A phenylalanine on one of the target's helices offers its ring to the binder, flanked by leucines and a nearby arginine. The target is a HEPN domain-containing protein from Cyanophyceae, and the design is a 64-residue minibinder that meets it with two helices. All structures and outcomes here are computed predictions, and none has been checked by experiment.

Target sequence: MSSEIIDRIQKACDSLRAAQLLLGEGLPDFAMSRAYYTMFYVAEAFLISRDFRFSSHSATISAFGREFIKPKELPVEFHQFLLQAFQSRAIGDYGACGSIEIEEAQIHIERAQKFIDLANNYFQVEPDPDK

Starting binder, the first running best: MNLSKEAAKFILELAEDDAERLRREIDESANSGDDDDDDTDRAAAIYFLKLNEQLIPILKEYLA

Predicted complex (target, then binder):
């Protein structure tokens, strides 16, 4: 497993811990941002495993869907989770009216944990028995 | 704020690293060519950067 993949998974884990701490401080907007980055770093780790690297959110999210979701290698809800977290923060029509609620941030944190569980399972696979 | 100093330092380092990365991402998306389909992507990055820039001084004051 490359050092870049390990680094991205570590950054994802760090972001999730930060999200939980910030939510516990009653700071759901900051917690939500960390939850999104948890999912984003995991998506980067998956893409790096196939020699894809991008510098933009749009390219990363699109490639994650194309490489892993469209061929049904990963459950479709993970693309939904990532996209919803991204759009929830980007939607200017709601952002001007108020902040993210604690309950909404909690949902995204739970989804981010599922992303980490997904990565841990995928990258800890034993050597392929029929190589 | 009830965070341990260790936890606050941990979060501050993440926020500073991400703010730097976000600034680069925003600059790169602003220089996109003739396609404006990425406006939502750029808007989200600007908002995330704003959040990090708000959080950083709060944590620095708490740690001072």
């Amino acid at each position: 497993m490359s050092s870049e993949i390990i680094d991205r998974i570590q950054k994802a884990c760090d972001s999730l811990r930060a999200a939980q701490l910030l939510l516990g401080e009653g700071l759901p907007d900051f917690a939500m941002s960390r939850a999104y980055y948890t999912m984003f770093y995991v998506a980067e780790a998956f893409l790096i495993s196939r020699d894809f690297r991008f510098s933009s959110h749009s390219a990363t999210i699109s490639a994650f869907g194309r490489e892993f979701i469209k061929p049904k290698e990963l459950p479709v809800e993970f693309h939904q989770f990532l996209l919803q977290a991204f759009q929830s923060r980007a939607i200017g029509d709601y952002g001007a009216c108020g902040s993210i609620e604690i309950e909404e941030a909690q949902i995204h944190i739970e989804r981010a944990q599922k992303f980490i569980d997904l990565a841990n399972n995928y990258f800890q696979v034993e050597p392929d028995p029929d190589k | 704020m009830n965070l341990s100093k260790e936890a606050a330092k941990f979060i501050l380092e993440l926020a500073e690293d991400d703010a730097e990365r976000l600034r680069r991402e925003i600059d790169e998306s602003a220089n996109s060519g003739d396609d404006d389909d990425d406006d939502t992507d750029r808007a989200a990055a600007i908002y995330f950067l704003k959040l990090n820039e708000q959080l950083i001084p709060i944590l620095k004051e708490y740690l001072a």

## Round 1: I11A

The binder's I11, in the first helix, rests against the target's A18, L21 and L22. Where does the I11A variant land relative to the running best?

Far below it, by prediction. The variant cannot be placed on the target with confidence, so its contacts are unknown. Alanine is probably too short to cover this hydrophobic patch, and the edit is dropped.

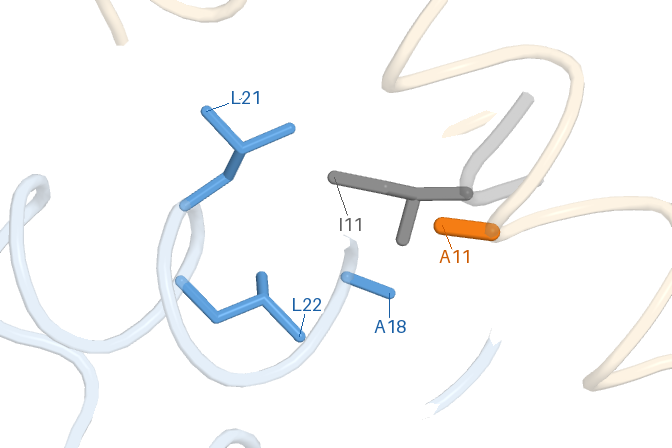
I11A beside the target's A18, L21 and L22, with the old side chain gray, the new one orange and target residues blue. Only one of the repeated predictions is pictured each time, with dashes for its possible hydrogen bonds; some don't hold up in repeat predictions, and the text doesn't count them.

## Round 2: D41A and L51I

In the binder's second helix, D41 hydrogen-bonds to the backbone of the target's S58, and L51 lies against the target's D29 and F30. Would the variant with D41A and L51I outcompete the running best for the target?

Yes, it is predicted to, and both edits are carried forward. A41 only grazes the target's S58 and F86, while I51 meets its F30 and S33. The binder's R21 also gains contact with the target's F40 and a hydrogen bond to its F54 backbone. Removing a charge near F86 may help, as may a better fit at F30, but neither edit can be credited alone.

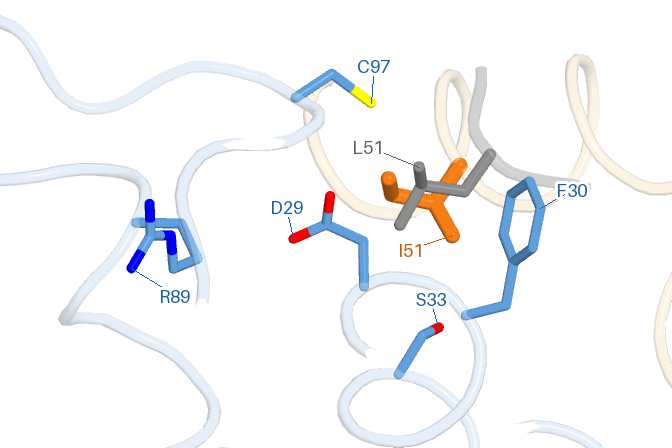
L51I with the target's D29, F30, S33 and R89.

## Round 3: A43Y

The binder's A43, in the second helix, just brushes the target's A90. Is the A43Y variant predicted to be the better binder here?

No, it is predicted to be comparable, and alanine stays. Tyrosine makes the same faint contact, and the binder's R21 loses its hydrogen bond to the target's F54. The added ring seems to find little to hold.

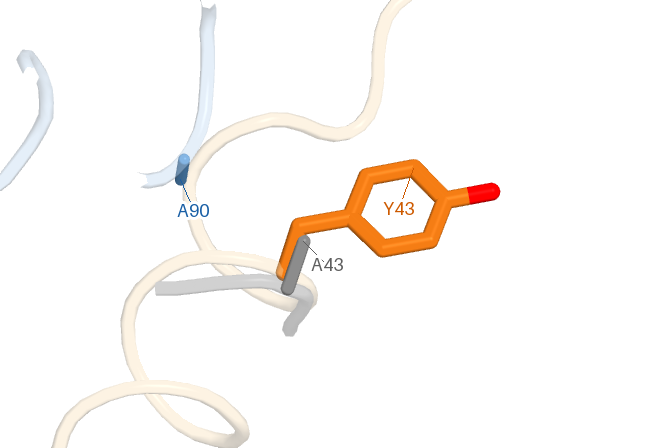
A43Y near the target's A90.

## Round 4: A45V

Further along that helix, the binder's A45 scarcely reaches the target's F86. Is this binder improved by A45V?

It appears so in the prediction, and the variant becomes the running best. V45 sits against the target's F86, as the binder's A41 now does, and the binder's L14 gains contact with the target's K11. Valine's two extra methyl groups probably close a small gap beside the ring.

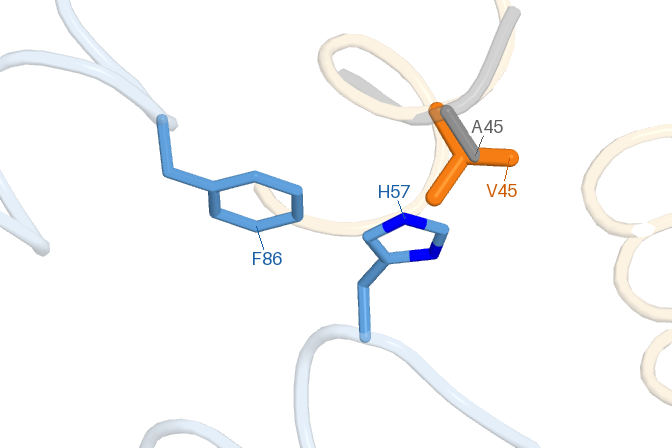
A45V with the target's H57 and F86.

## Round 5: L14K

The binder's L14, in the first helix, lies against the target's K11 and D14. Assume L14K were introduced. Is binding to the target predicted to drop?

Yes, it is predicted to drop, so leucine stays. K14 forms a salt bridge with the target's D14 but gives up contact with its K11, and the binder's D17 loses its salt bridge to that same lysine. A new charge pair may be worth little if it disturbs an existing one.

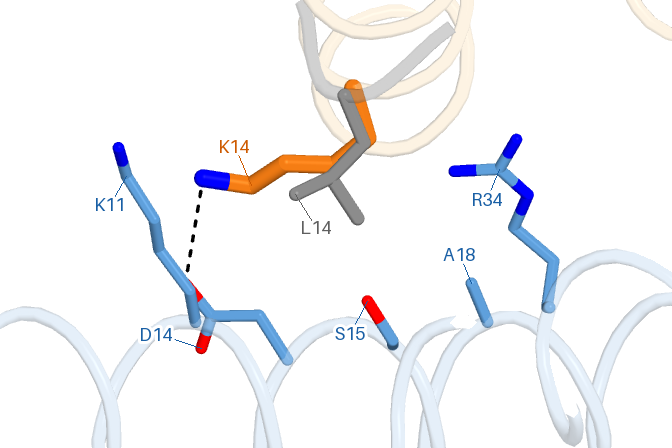
L14K with the target's K11, D14 and R34.

## Round 6: D18S

One turn on, the binder's D18 forms a salt bridge with the target's R34, hydrogen-bonds to its Y41 and touches its Y37. Where does the D18S variant land relative to the running best?

On par in the prediction, so it is not kept. S18 hydrogen-bonds to R34 and still touches Y37, though the bond to Y41 goes. The binder's L14 trades the target's K11 for R34. A neutral polar group apparently serves here about as well as a charge.

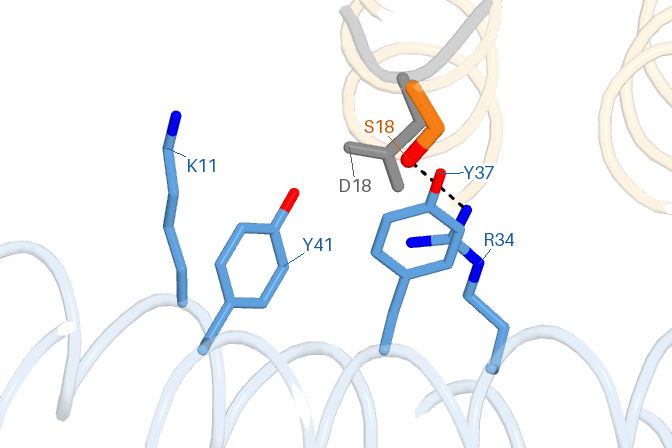
D18S with the target's R34, Y37 and Y41.

## Round 7: I11L and A15F

The binder's I11 covers the target's A18, L21 and L22, while the binder's A15 is only just in reach of the target's R34. Would the variant with I11L and A15F outcompete the running best?

No, it is predicted to lose by a wide margin, and both edits are discarded. F15 reaches the target's L22, F30 and R34, but L11 misses its L21. The binder's L14 and D17 lose the target's K11, and the binder's I58 loses F30. The ring may wedge the surfaces apart, or leucine may fit poorly; the pairing leaves this open.

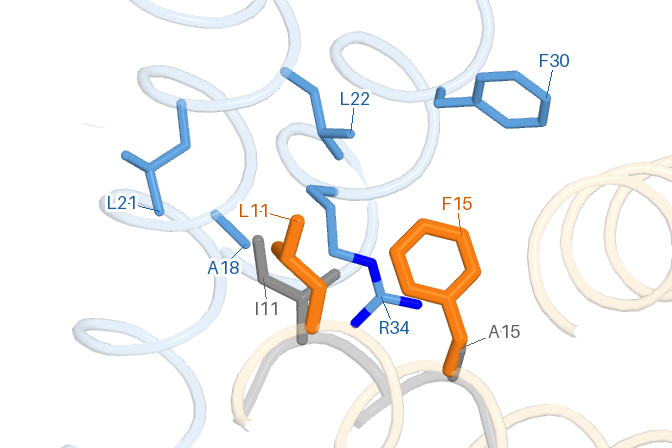
I11L and A15F with the target's A18, L21, L22, F30 and R34.

## Round 8: A44L

The binder's A44, in the second helix, rests on the target's F86. Is the A44L variant predicted to be the better binder here?

No, it is predicted to be worse, and alanine remains. L44 touches the target's F86, Q87 and A90, but the binder's A41 and V45 both lose F86, and its L14 loses the target's K11. The longer side chain likely holds its neighbours away from the ring.

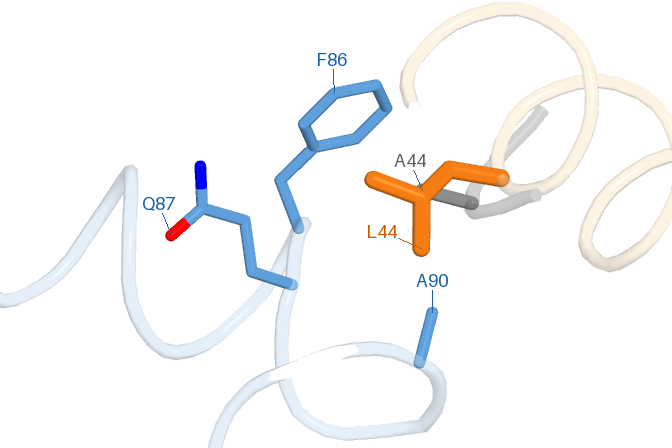
A44L with the target's F86, Q87 and A90.

## Round 9: T40A

The binder's T40, also in the second helix, meets the target's Q87 and I91. Is this binder improved by T40A?

It appears not: predicted binding is about the same, and threonine stays. A40 keeps only I91, and the binder's A41 loses the target's F86. These contacts probably contribute little.

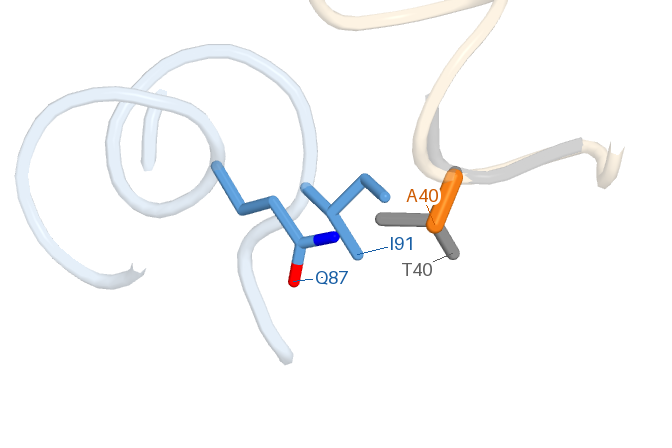
T40A with the target's Q87 and I91.

## Round 10: L22Q and F48Y

The binder's L22, in the first helix, touches the target's H57. Its F48, in the second, sits among the target's S33, Y36 and F86. Assume L22Q and F48Y were introduced. Is binding predicted to drop?

Yes, a drop is predicted, and neither edit is kept. Q22 leaves H57 and hydrogen-bonds to the target's Y37. Y48 retains S33 and Y36 and bonds to the target's A85 backbone, but loses F86. The binder's D18 gains a salt bridge to the target's K11 and contact with its Y41. The added polar bonds may not repay the lost packing, though either edit could be responsible.

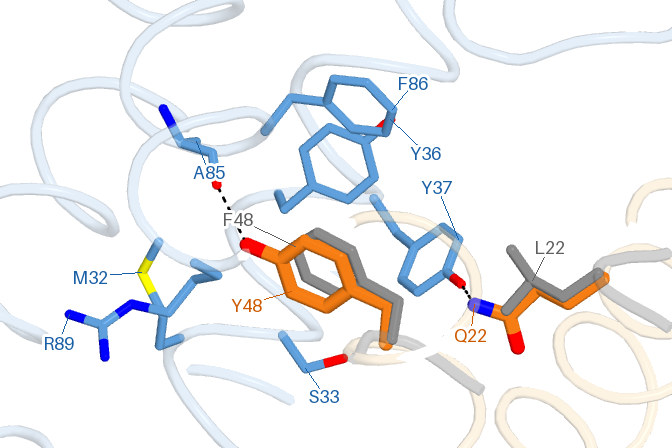
F48Y and L22Q with the target's S33, Y36, Y37, A85 and F86.

## Round 11: N2Q and D17K

The binder's N2, in the opening loop, hydrogen-bonds through its backbone to the target's E25. The binder's D17 pairs with the target's K11. Where does the variant with N2Q and D17K land relative to the running best?

Below it, by prediction, so both edits are set aside. Q2 keeps the backbone bond, whereas K17 finds no lasting partner. The binder's L14 also loses the target's K11, and its A41 loses the target's F86. Putting one lysine opposite another is the likelier cause, but that edit is not tried alone.

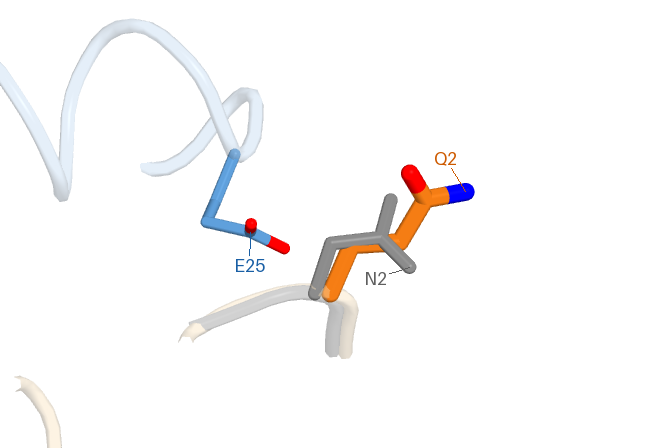
N2Q beside the target's E25.

## Round 12: E25L

The binder's E25, in the first helix, touches the target's S56 and H57 and hydrogen-bonds to the H57 backbone. Would the E25L variant outcompete the running best?

No, it is expected to lose, and glutamate stays. L25 lies against the target's S55 and S56 but cannot make that bond. The binder's D37 gains a hydrogen bond to the target's S58, while its L14 and R21 lose the target's K11 and F40, respectively. This spot seems to favor a side chain that accepts a hydrogen bond.

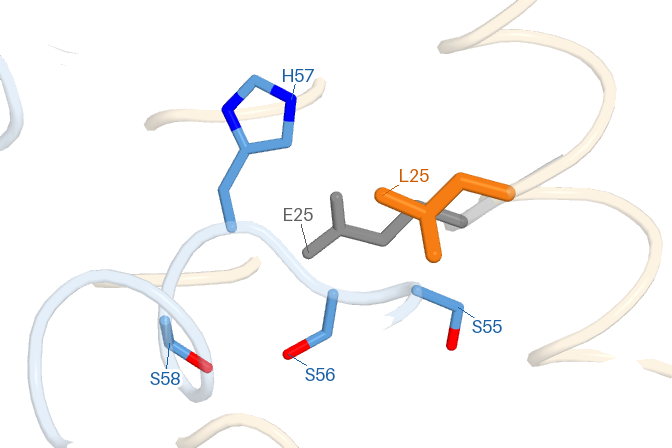
E25L with the target's S55, S56, H57 and S58.

## Round 13: L3W

The binder's L3, in the opening loop, lies against the target's L21 and E25. Is the L3W variant predicted to be the better binder here?

No, it is predicted to be worse and is not kept. W3 adds contact with the target's L22, but the binder's I11 loses that same residue. The binder's N2 loses its backbone bond to the target's E25, and the binder's own E25 no longer rests against the target's H57. Tryptophan probably crowds a patch that is already well covered.

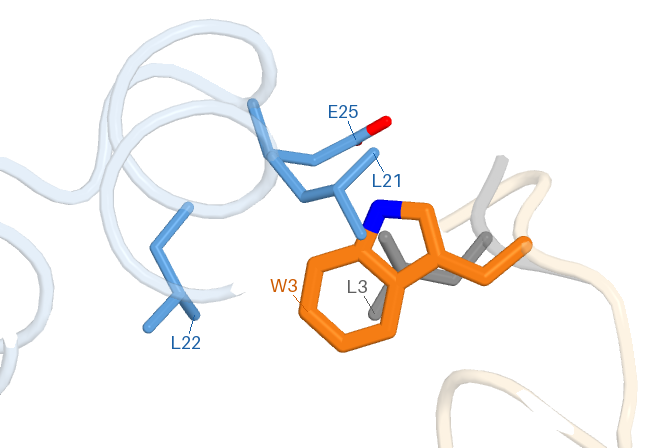
L3W with the target's L21, L22 and E25.

## Round 14: E25K

The binder's E25 still touches the target's S56 and H57 and bonds to the H57 backbone. Is this binder improved by E25K?

It appears not: predicted binding worsens sharply, and the edit is dropped. K25 leaves H57, forming a salt bridge with the target's E44, bonding to its F54 backbone and touching its F40 and S55. The binder's D37 and A43 gain the target's S58 and A90, but its L14 and R21 lose K11 and F40. Like leucine, lysine cannot accept the original hydrogen bond, and it may also compete with the binder's R21 for E44.

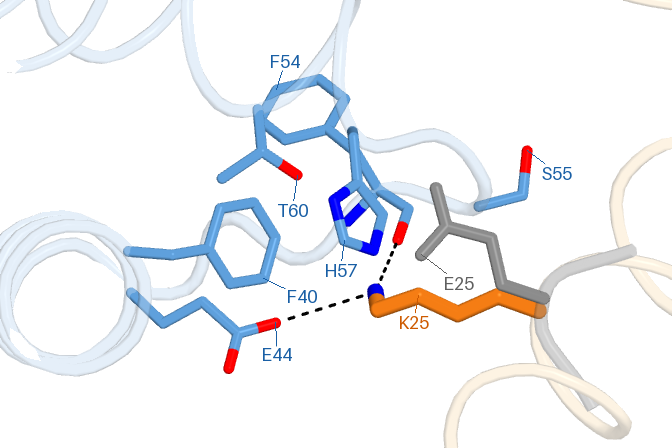
E25K with the target's F40, E44, F54, S55 and H57, the old binder overlaid on the new pose.

## Round 15: L14W

The binder's L14 remains against the target's K11 and D14. Assume L14W were introduced. Is binding predicted to drop?

Yes, it is predicted to drop steeply, so leucine stays. W14 touches the same two residues, but the binder's D17 loses its salt bridge to K11, as it does in the L14K variant. Both replacements may disturb that pairing, although the contacts alone do not explain so large a fall.

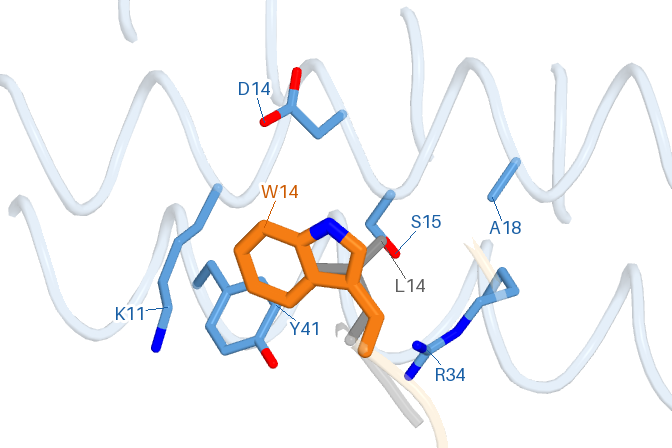
L14W with the target's K11, D14, R34 and Y41.

## Round 16: P57A

The binder's P57, in the second helix, has no sustained contact with the target. Where does the P57A variant land relative to the running best?

Above it, by prediction, and the edit is kept. A57 makes no sustained contact either, and the binder's A41 loses the target's F86, so contacts do not explain the gain. Proline lacks the backbone NH that a helix uses for hydrogen bonding, so alanine may steady the stretch facing the target's F30.

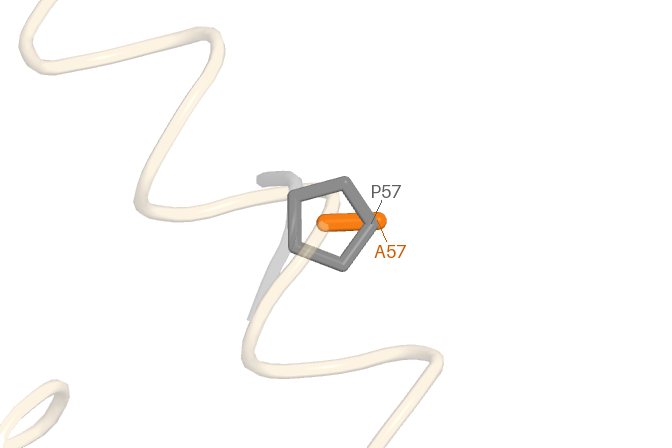
P57A, with no target residue close enough to be drawn.

## What this target wants

The best design overall carries D41A, A45V, L51I and P57A. It has a confidently modelled interface and is predicted to bind far better than the starting binder.

Final sequence: MNLSKEAAKFILELAEDDAERLRREIDESANSGDDDDDDTARAAVIYFLKINEQLIAILKEYLA

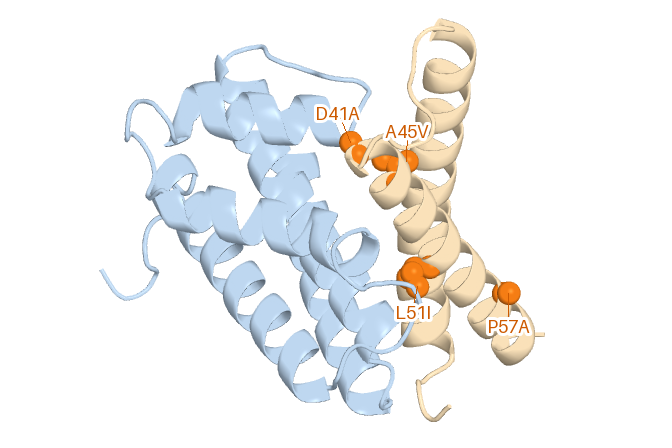
The final complex, with the target pale blue, the binder pale orange and side chains that differ from the start as orange spheres.

The predictions favor closely fitted hydrophobic side chains on three patches. The binder's L3 and I11 cover the area around the target's L21. Its I51 and L55, joined by Q54 and I58, surround the target's F30. Its A44, V45 and F48 meet the target's F86, where position 44 does better small and position 45 gains from a modest enlargement.

Among the polar contacts, they favor a hydrogen-bond acceptor at binder position 25 for the target's H57 backbone, and leucine at 14 beside an acidic 17 for the target's K11. Position 18 can face the target's R34 with either aspartate or serine. Positions 40 and 43 tolerate the changes tried, and 57 does better with alanine than proline.

The predictions argue against shrinking binder position 11, adding bulk at 3, 14 or 44, and placing lysine at 14 or 25. They favor new contacts that leave the neighbouring ones intact.